# Substitutions in a minibinder directed at a RelE/ParE family toxin

Target sequence: MNLKYKVTFSSEAEKNLRKIDRVTARRIFISLEELSNDPFNNPNTKKMKGKEGMIFRLRVGAYRIIYEVLNNELIIFVVRIGPRGDIYK

Starting binder sequence: MPLSKKDRKDVENLAMPVVIAAKIQHQDPNIIADVYNFVMGFIETGKLDPKLAEKKAKKWKKAFKDSKVLANHVDDLKELMEEVGKKQ

A model of the two together, with the target as the first chain:
């Protein structure tokens, strides 16, 4: 299996996903699969400044996925999913 | 009789998130295959036994550990297949 990192979702991210249309959700899961293979060489990612730890955003169309890489555990923890304007509060 | 192009696409759009989510959460590959095979069987035949679909959904949700994401998507997939199956 090429899926090196296990992807888990916060309660907030689970609720966010419930609100997203099925076509967009499919694109998000495809992008997360790509991320799980290699979270550090994905051109749609950017490290979030001013945050402790390894917190990043992944761009999928008009949506942003905020995630933390727990590299010792090989876990990608998805914190939030939302439209560009909403993701930063 | 196989599903129409439109109905196949609708079913695939809900089935793929289940399969992908289970893969990226490192769930049991035998359960993932069971989901895939059941859905493909429905797509190819257009036939759905509602009693079997209910049993499958319950089994998959029990097998998929610690994932409300998967449980919700399994429910949505089952409901869509039931809707599409009634129209066949």

The target was a RelE/ParE family toxin of a type II toxin-antitoxin system from the Terrabacteria group, possibly a single domain of it. The site comprised a helical face, including Glu14, Leu17, Arg22, Arg26, Phe29 and Glu33, and a neighbouring loop and strand running from Leu3 to Phe9. The 88-residue binder met it mainly through its first and fourth helices.

All structures and effects on binding described here were computed, and none was measured. Each candidate was made from, and compared with, the best design so far, termed the template.

## 1. Q25V+H26N

Binder Gln25 lay loosely along target residues Lys6 to Phe9, while binder His26 hydrogen-bonded to the backbone of target Leu3 and packed against Lys6. Predicted binding was weaker, and the template was retained. Both new side chains only grazed the target, the binder shifted, and its fourth helix lost packing against target Phe9 and Glu14. The shorter residues may have anchored this edge less well, although their effects were not separated.

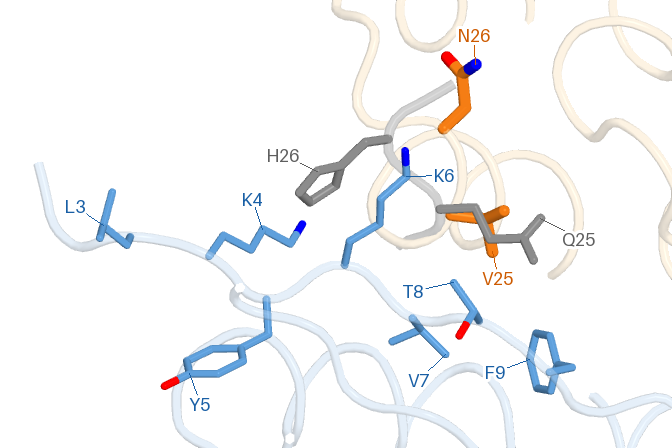
Q25V+H26N beside target Leu3 to Phe9, with old side chains in gray, new ones in orange and target residues in blue. In every panel, a dashed line is a polar contact in that particular model; the text follows the consensus of the predictions, so the two can differ.

## 2. L14A

Binder Leu14 packed against target Arg22. Replacing it was predicted to strengthen binding, and this candidate became the template. Alanine made only marginal contact with the arginine, which now packed against binder Leu80. Removing the bulky leucine may have given Arg22 room to settle between the binder's helices.

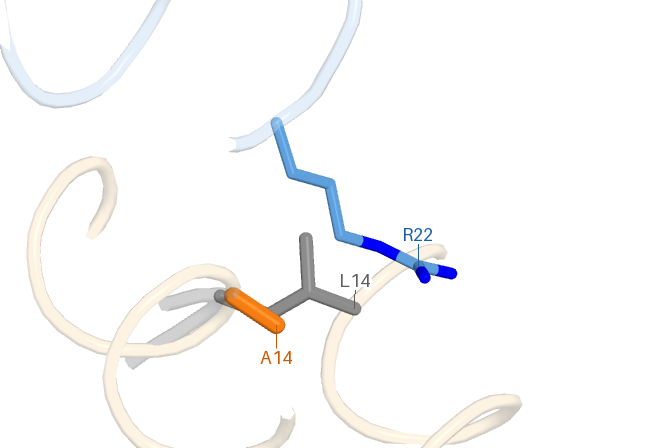
L14A next to target Arg22.

## 3. P17I+H73Y

Binder Pro17, in the first helix, rested on target Arg26 and Phe29, and binder His73, in the fourth, also touched Phe29. The candidate was predicted to bind more tightly, so both substitutions were carried forward.

Ile17 kept proline's contacts and added target Arg22 and Ala25, while Tyr73 remained on Phe29. Binder Ile24 also reached that ring, although Asp76 lost a salt bridge to target Arg22. Isoleucine offers more nonpolar surface and restores the backbone NH that proline lacks, and tyrosine offers a larger aromatic face. Either could have improved the fit, and neither was tested alone.

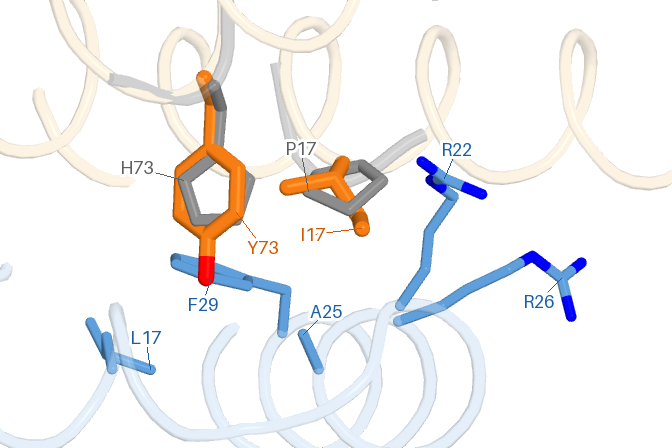
P17I+H73Y among target Leu17, Arg22, Ala25, Arg26 and Phe29.

## 4. D10N+A14D

Binder Asp10 and Ala14 both lay at the fringe of target Arg22. Predicted binding was unchanged, and the template stood. Asp14 formed a salt bridge with the arginine, while Asn10 made no lasting contact. Moving the negative charge may have been an even trade, and exposed salt bridges often contribute little because water competes for both partners.

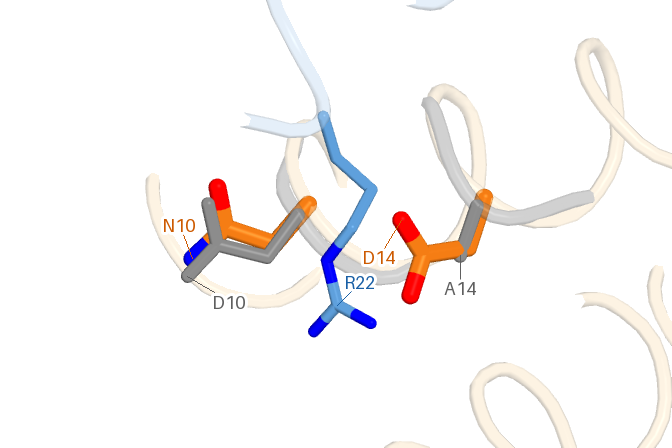
D10N+A14D near target Arg22.

## 5. Y73F

Binder Tyr73 packed against target Phe29. Removing its hydroxyl left predicted binding about the same, and tyrosine was kept. Phenylalanine held the Phe29 contact and also reached target Leu17, suggesting that the ring was the useful part of this side chain.

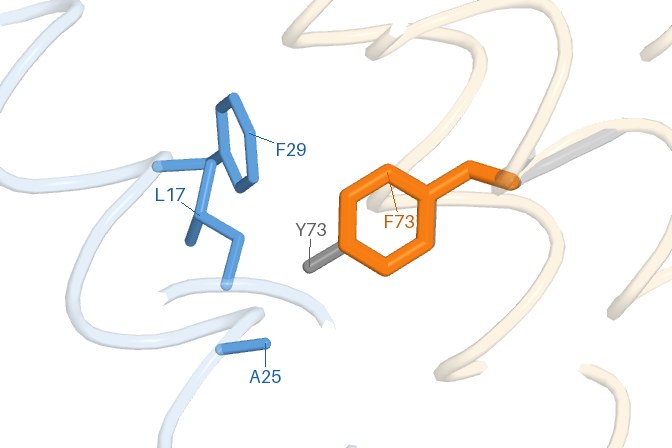
Y73F with target Leu17, Ala25 and Phe29.

## 6. D10S

Binder Asp10 made only glancing contact with target Arg22. Serine had no appreciable effect on predicted binding and was not adopted. It remained just as peripheral, so a negative charge seemed unnecessary here.

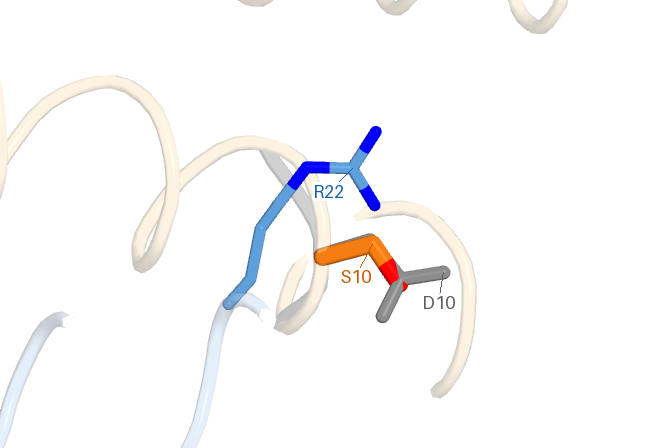
D10S beside target Arg22.

## 7. I20V+L80A

Binder Ile20 packed against target Phe29, Ile30 and Glu33, and binder Leu80 now only brushed target Arg22. The candidate was predicted to bind about as tightly as the template, which stayed in place. Val20 lost Ile30 but held the other two contacts, and Ala80 remained marginal. The trimmed atoms apparently lay outside the essential packing.

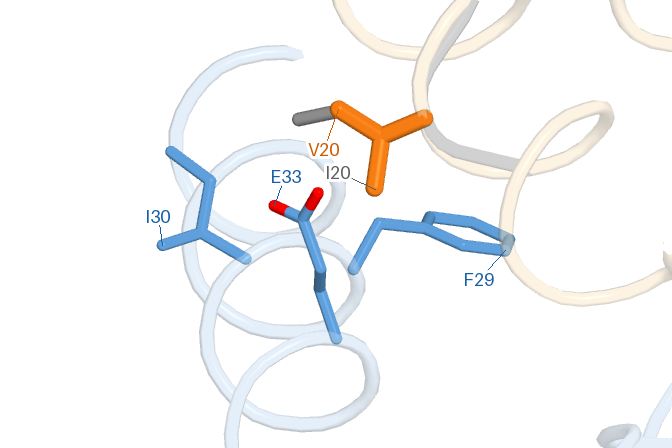
I20V against target Phe29, Ile30 and Glu33.

## 8. I20V

This candidate shortened only binder Ile20, which spanned target Phe29, Ile30 and Glu33. Predicted binding was again unchanged, and isoleucine was retained. Valine gave up Ile30, while binder Val69 gained contact with Phe29. The result suggested that reaching Ile30 was optional.

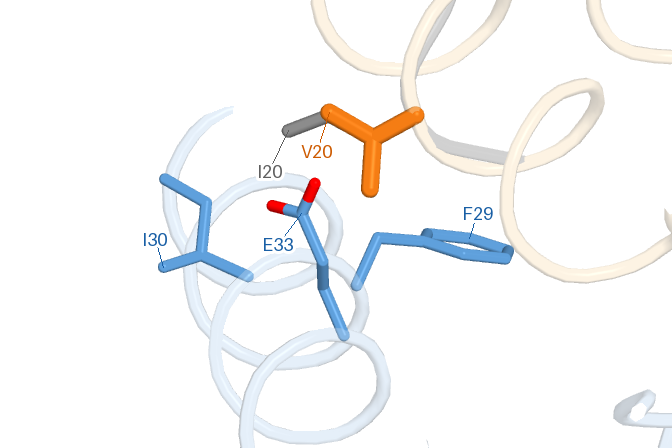
I20V facing target Phe29, Ile30 and Glu33.

## 9. Q25S

In the current template, binder Gln25 hydrogen-bonded to the backbone of target Val7 and packed against Phe9. Predicted binding held steady with serine, which was not carried forward. The shorter side chain lost both interactions and merely skimmed target Lys6 and Val7. Glutamine therefore appeared dispensable, at least with binder His26 present.

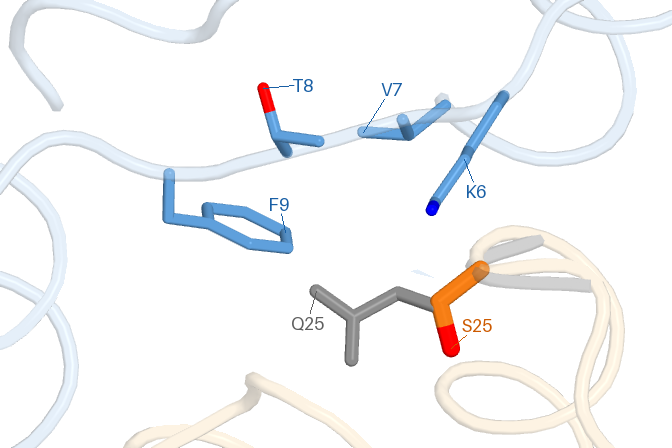
Q25S along target Lys6, Val7, Thr8 and Phe9.

## 10. I20Y

Binder Ile20, lying on target Phe29, Ile30 and Glu33, was exchanged for an aromatic residue. No clear change in binding was predicted, and the template was kept. Tyrosine packed against the same three residues. This position was probably open enough to accommodate a ring without rewarding the extra bulk.

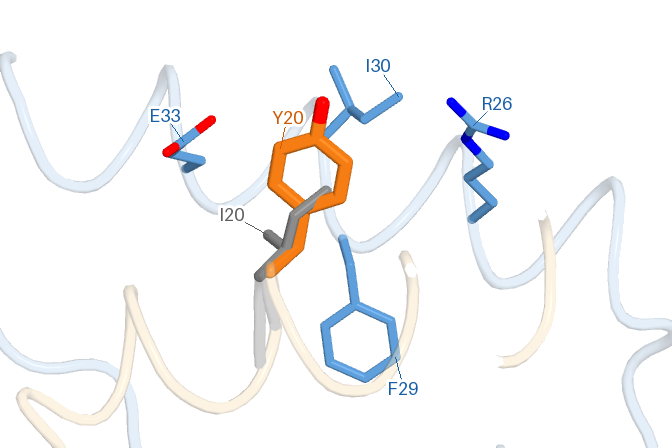
I20Y with target Arg26, Phe29, Ile30 and Glu33.

## 11. K23S+Y73F

Binder Lys23 lightly touched target Leu3 and Glu33, while binder Tyr73 sat on target Phe29. Together the substitutions left predicted binding unchanged, and neither was kept. Ser23 only grazed Leu3, and Phe73 contacted target Leu17, Ala25 and Phe29. Because Y73F alone had also been neutral, the lysine probably contributed little.

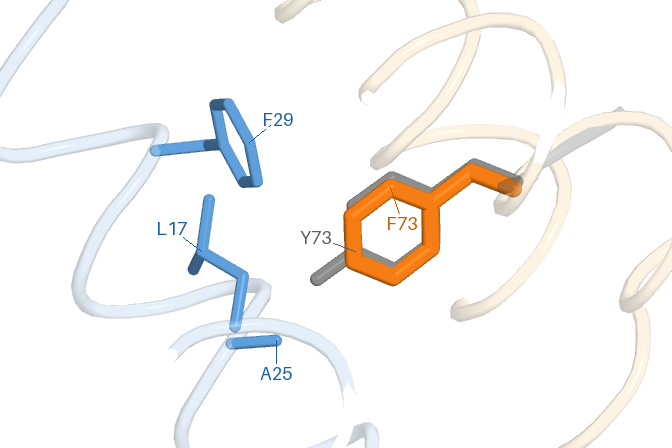
Y73F amid target Leu17, Ala25 and Phe29.

## 12. V69M

Binder Val69 packed against target Phe9, Glu14 and Leu17, where the strand met the helical face. Methionine was predicted neither to strengthen nor to weaken binding, so valine stayed. Met69 exchanged Leu17 for target Phe29 and kept the other contacts. A flexible nonpolar chain could apparently cover this largely hydrophobic patch equally well.

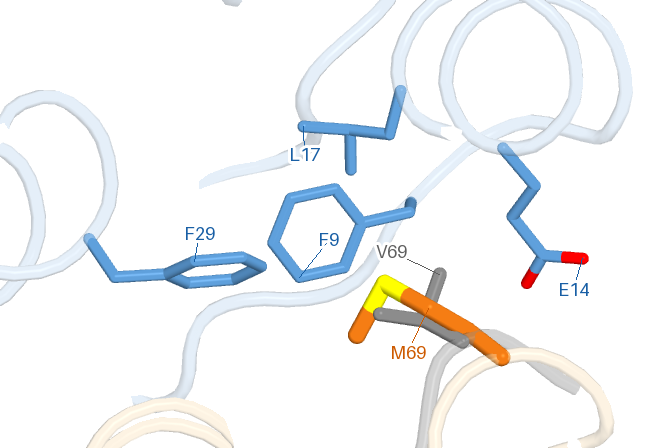
V69M among target Phe9, Glu14, Leu17 and Phe29.

## 13. H26W

Binder His26, in the loop after the first helix, hydrogen-bonded to the backbone of target Leu3 and Tyr5 and packed against Lys6. Predicted binding was comparable with tryptophan, and histidine was retained. Trp26 kept the Leu3 bond and the Lys6 contact, and packed against Tyr5 instead of bonding to it. Both side chains combine a flat ring with an NH donor, which may explain their equivalence.

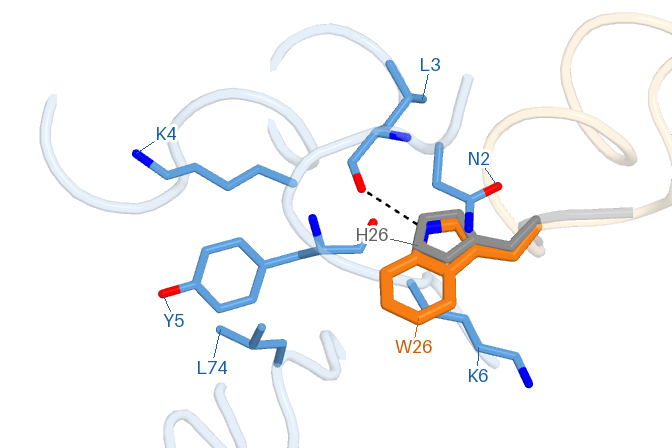
H26W beside target Leu3, Lys4, Tyr5 and Lys6.

## 14. K23E+L80F

Binder Lys23 sat at the margin of target Leu3 and Glu33, and binder Leu80 at the margin of target Arg22. The pair made little difference to predicted binding and was set aside. Glu23 brought a like charge close to Glu33, while Phe80 packed against Arg22. Repulsion and added packing may have cancelled, or both positions may have been too exposed to matter.

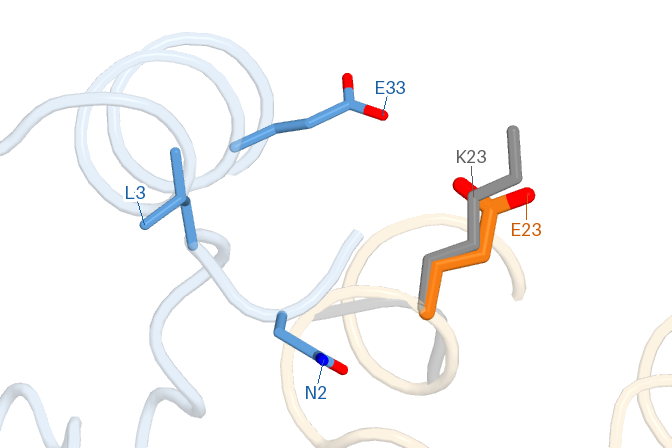
K23E near target Asn2, Leu3 and Glu33.

## 15. D10V+V69E

Binder Asp10 lay just within reach of target Arg22, whereas binder Val69 was seated on target Phe9, Glu14 and Leu17. Predicted binding was greatly reduced, and the template was retained.

The candidate could not be placed reliably on the target, so no new contacts could be assigned. V69E was the likelier cause, since it would push a carboxylate into a hydrophobic patch beside the negatively charged Glu14, and binder position 10 had tolerated other replacements. It was not tested alone, however, and a contribution from D10V could not be excluded.

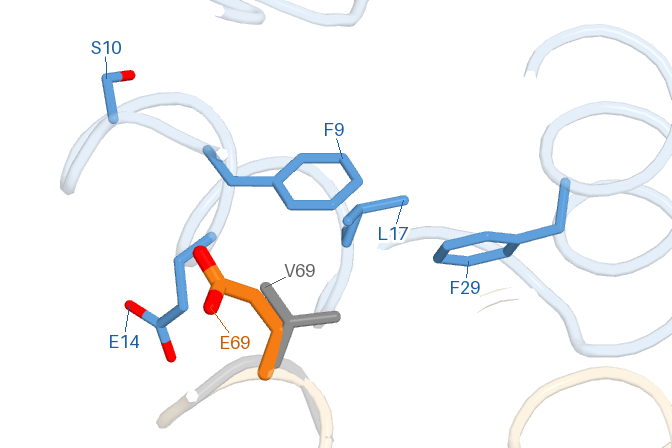
V69E overlaid on the template's pose, with target Phe9, Ser10, Glu14, Leu17 and Phe29.

## 16. M16F+F38Y

Binder Met16 made slight contact with target Arg26, and binder Phe38, in the second helix, had no persistent contact with the target. Predicted binding stayed level, and neither substitution was adopted. Phe16 packed against target Arg26 and Ile30, while Tyr38 remained outside the interface. The added packing was perhaps too peripheral to help.

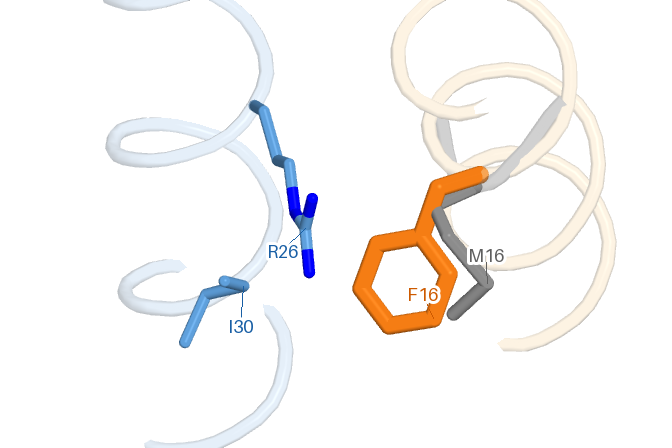
M16F against target Arg26 and Ile30.

## The final design and the preferences of the site

The best design was candidate 3, which carried L14A+P17I+H73Y. Its interface was modelled with confidence, and its predicted binding was much stronger than that of the starting binder.

Final binder sequence: MPLSKKDRKDVENAAMIVVIAAKIQHQDPNIIADVYNFVMGFIETGKLDPKLAEKKAKKWKKAFKDSKVLANYVDDLKELMEEVGKKQ

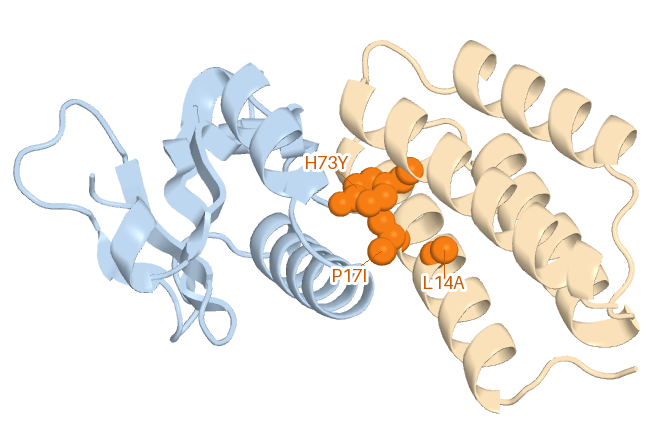
The final complex, with the target in pale blue, the binder in pale orange and side chains that differ from the start as orange spheres.

The predictions favored a nonpolar cluster around target Phe29, formed by binder Ile17, Ile20, Ala21, Ile24 and Tyr73. Isoleucine at binder position 17 and an aromatic ring at 73 were favored as a pair, with tyrosine and phenylalanine equivalent at 73. Position 20 accepted valine, isoleucine or tyrosine. At binder position 69, valine or methionine suited the patch around target Phe9. Beside target Arg22, alanine was preferred to leucine at binder position 14.

Along the target's loop and strand, the modelled interface included a backbone hydrogen bond from binder Ile24 to target Val7, and a ring with an NH donor, histidine or tryptophan, suited binder position 26. The predictions argued against shortening binder residues 25 and 26 together and, most strongly, against glutamate at 69 combined with valine at 10, where the buried charge was the probable fault. Extra salt bridges and added bulk at the rim brought no predicted gain.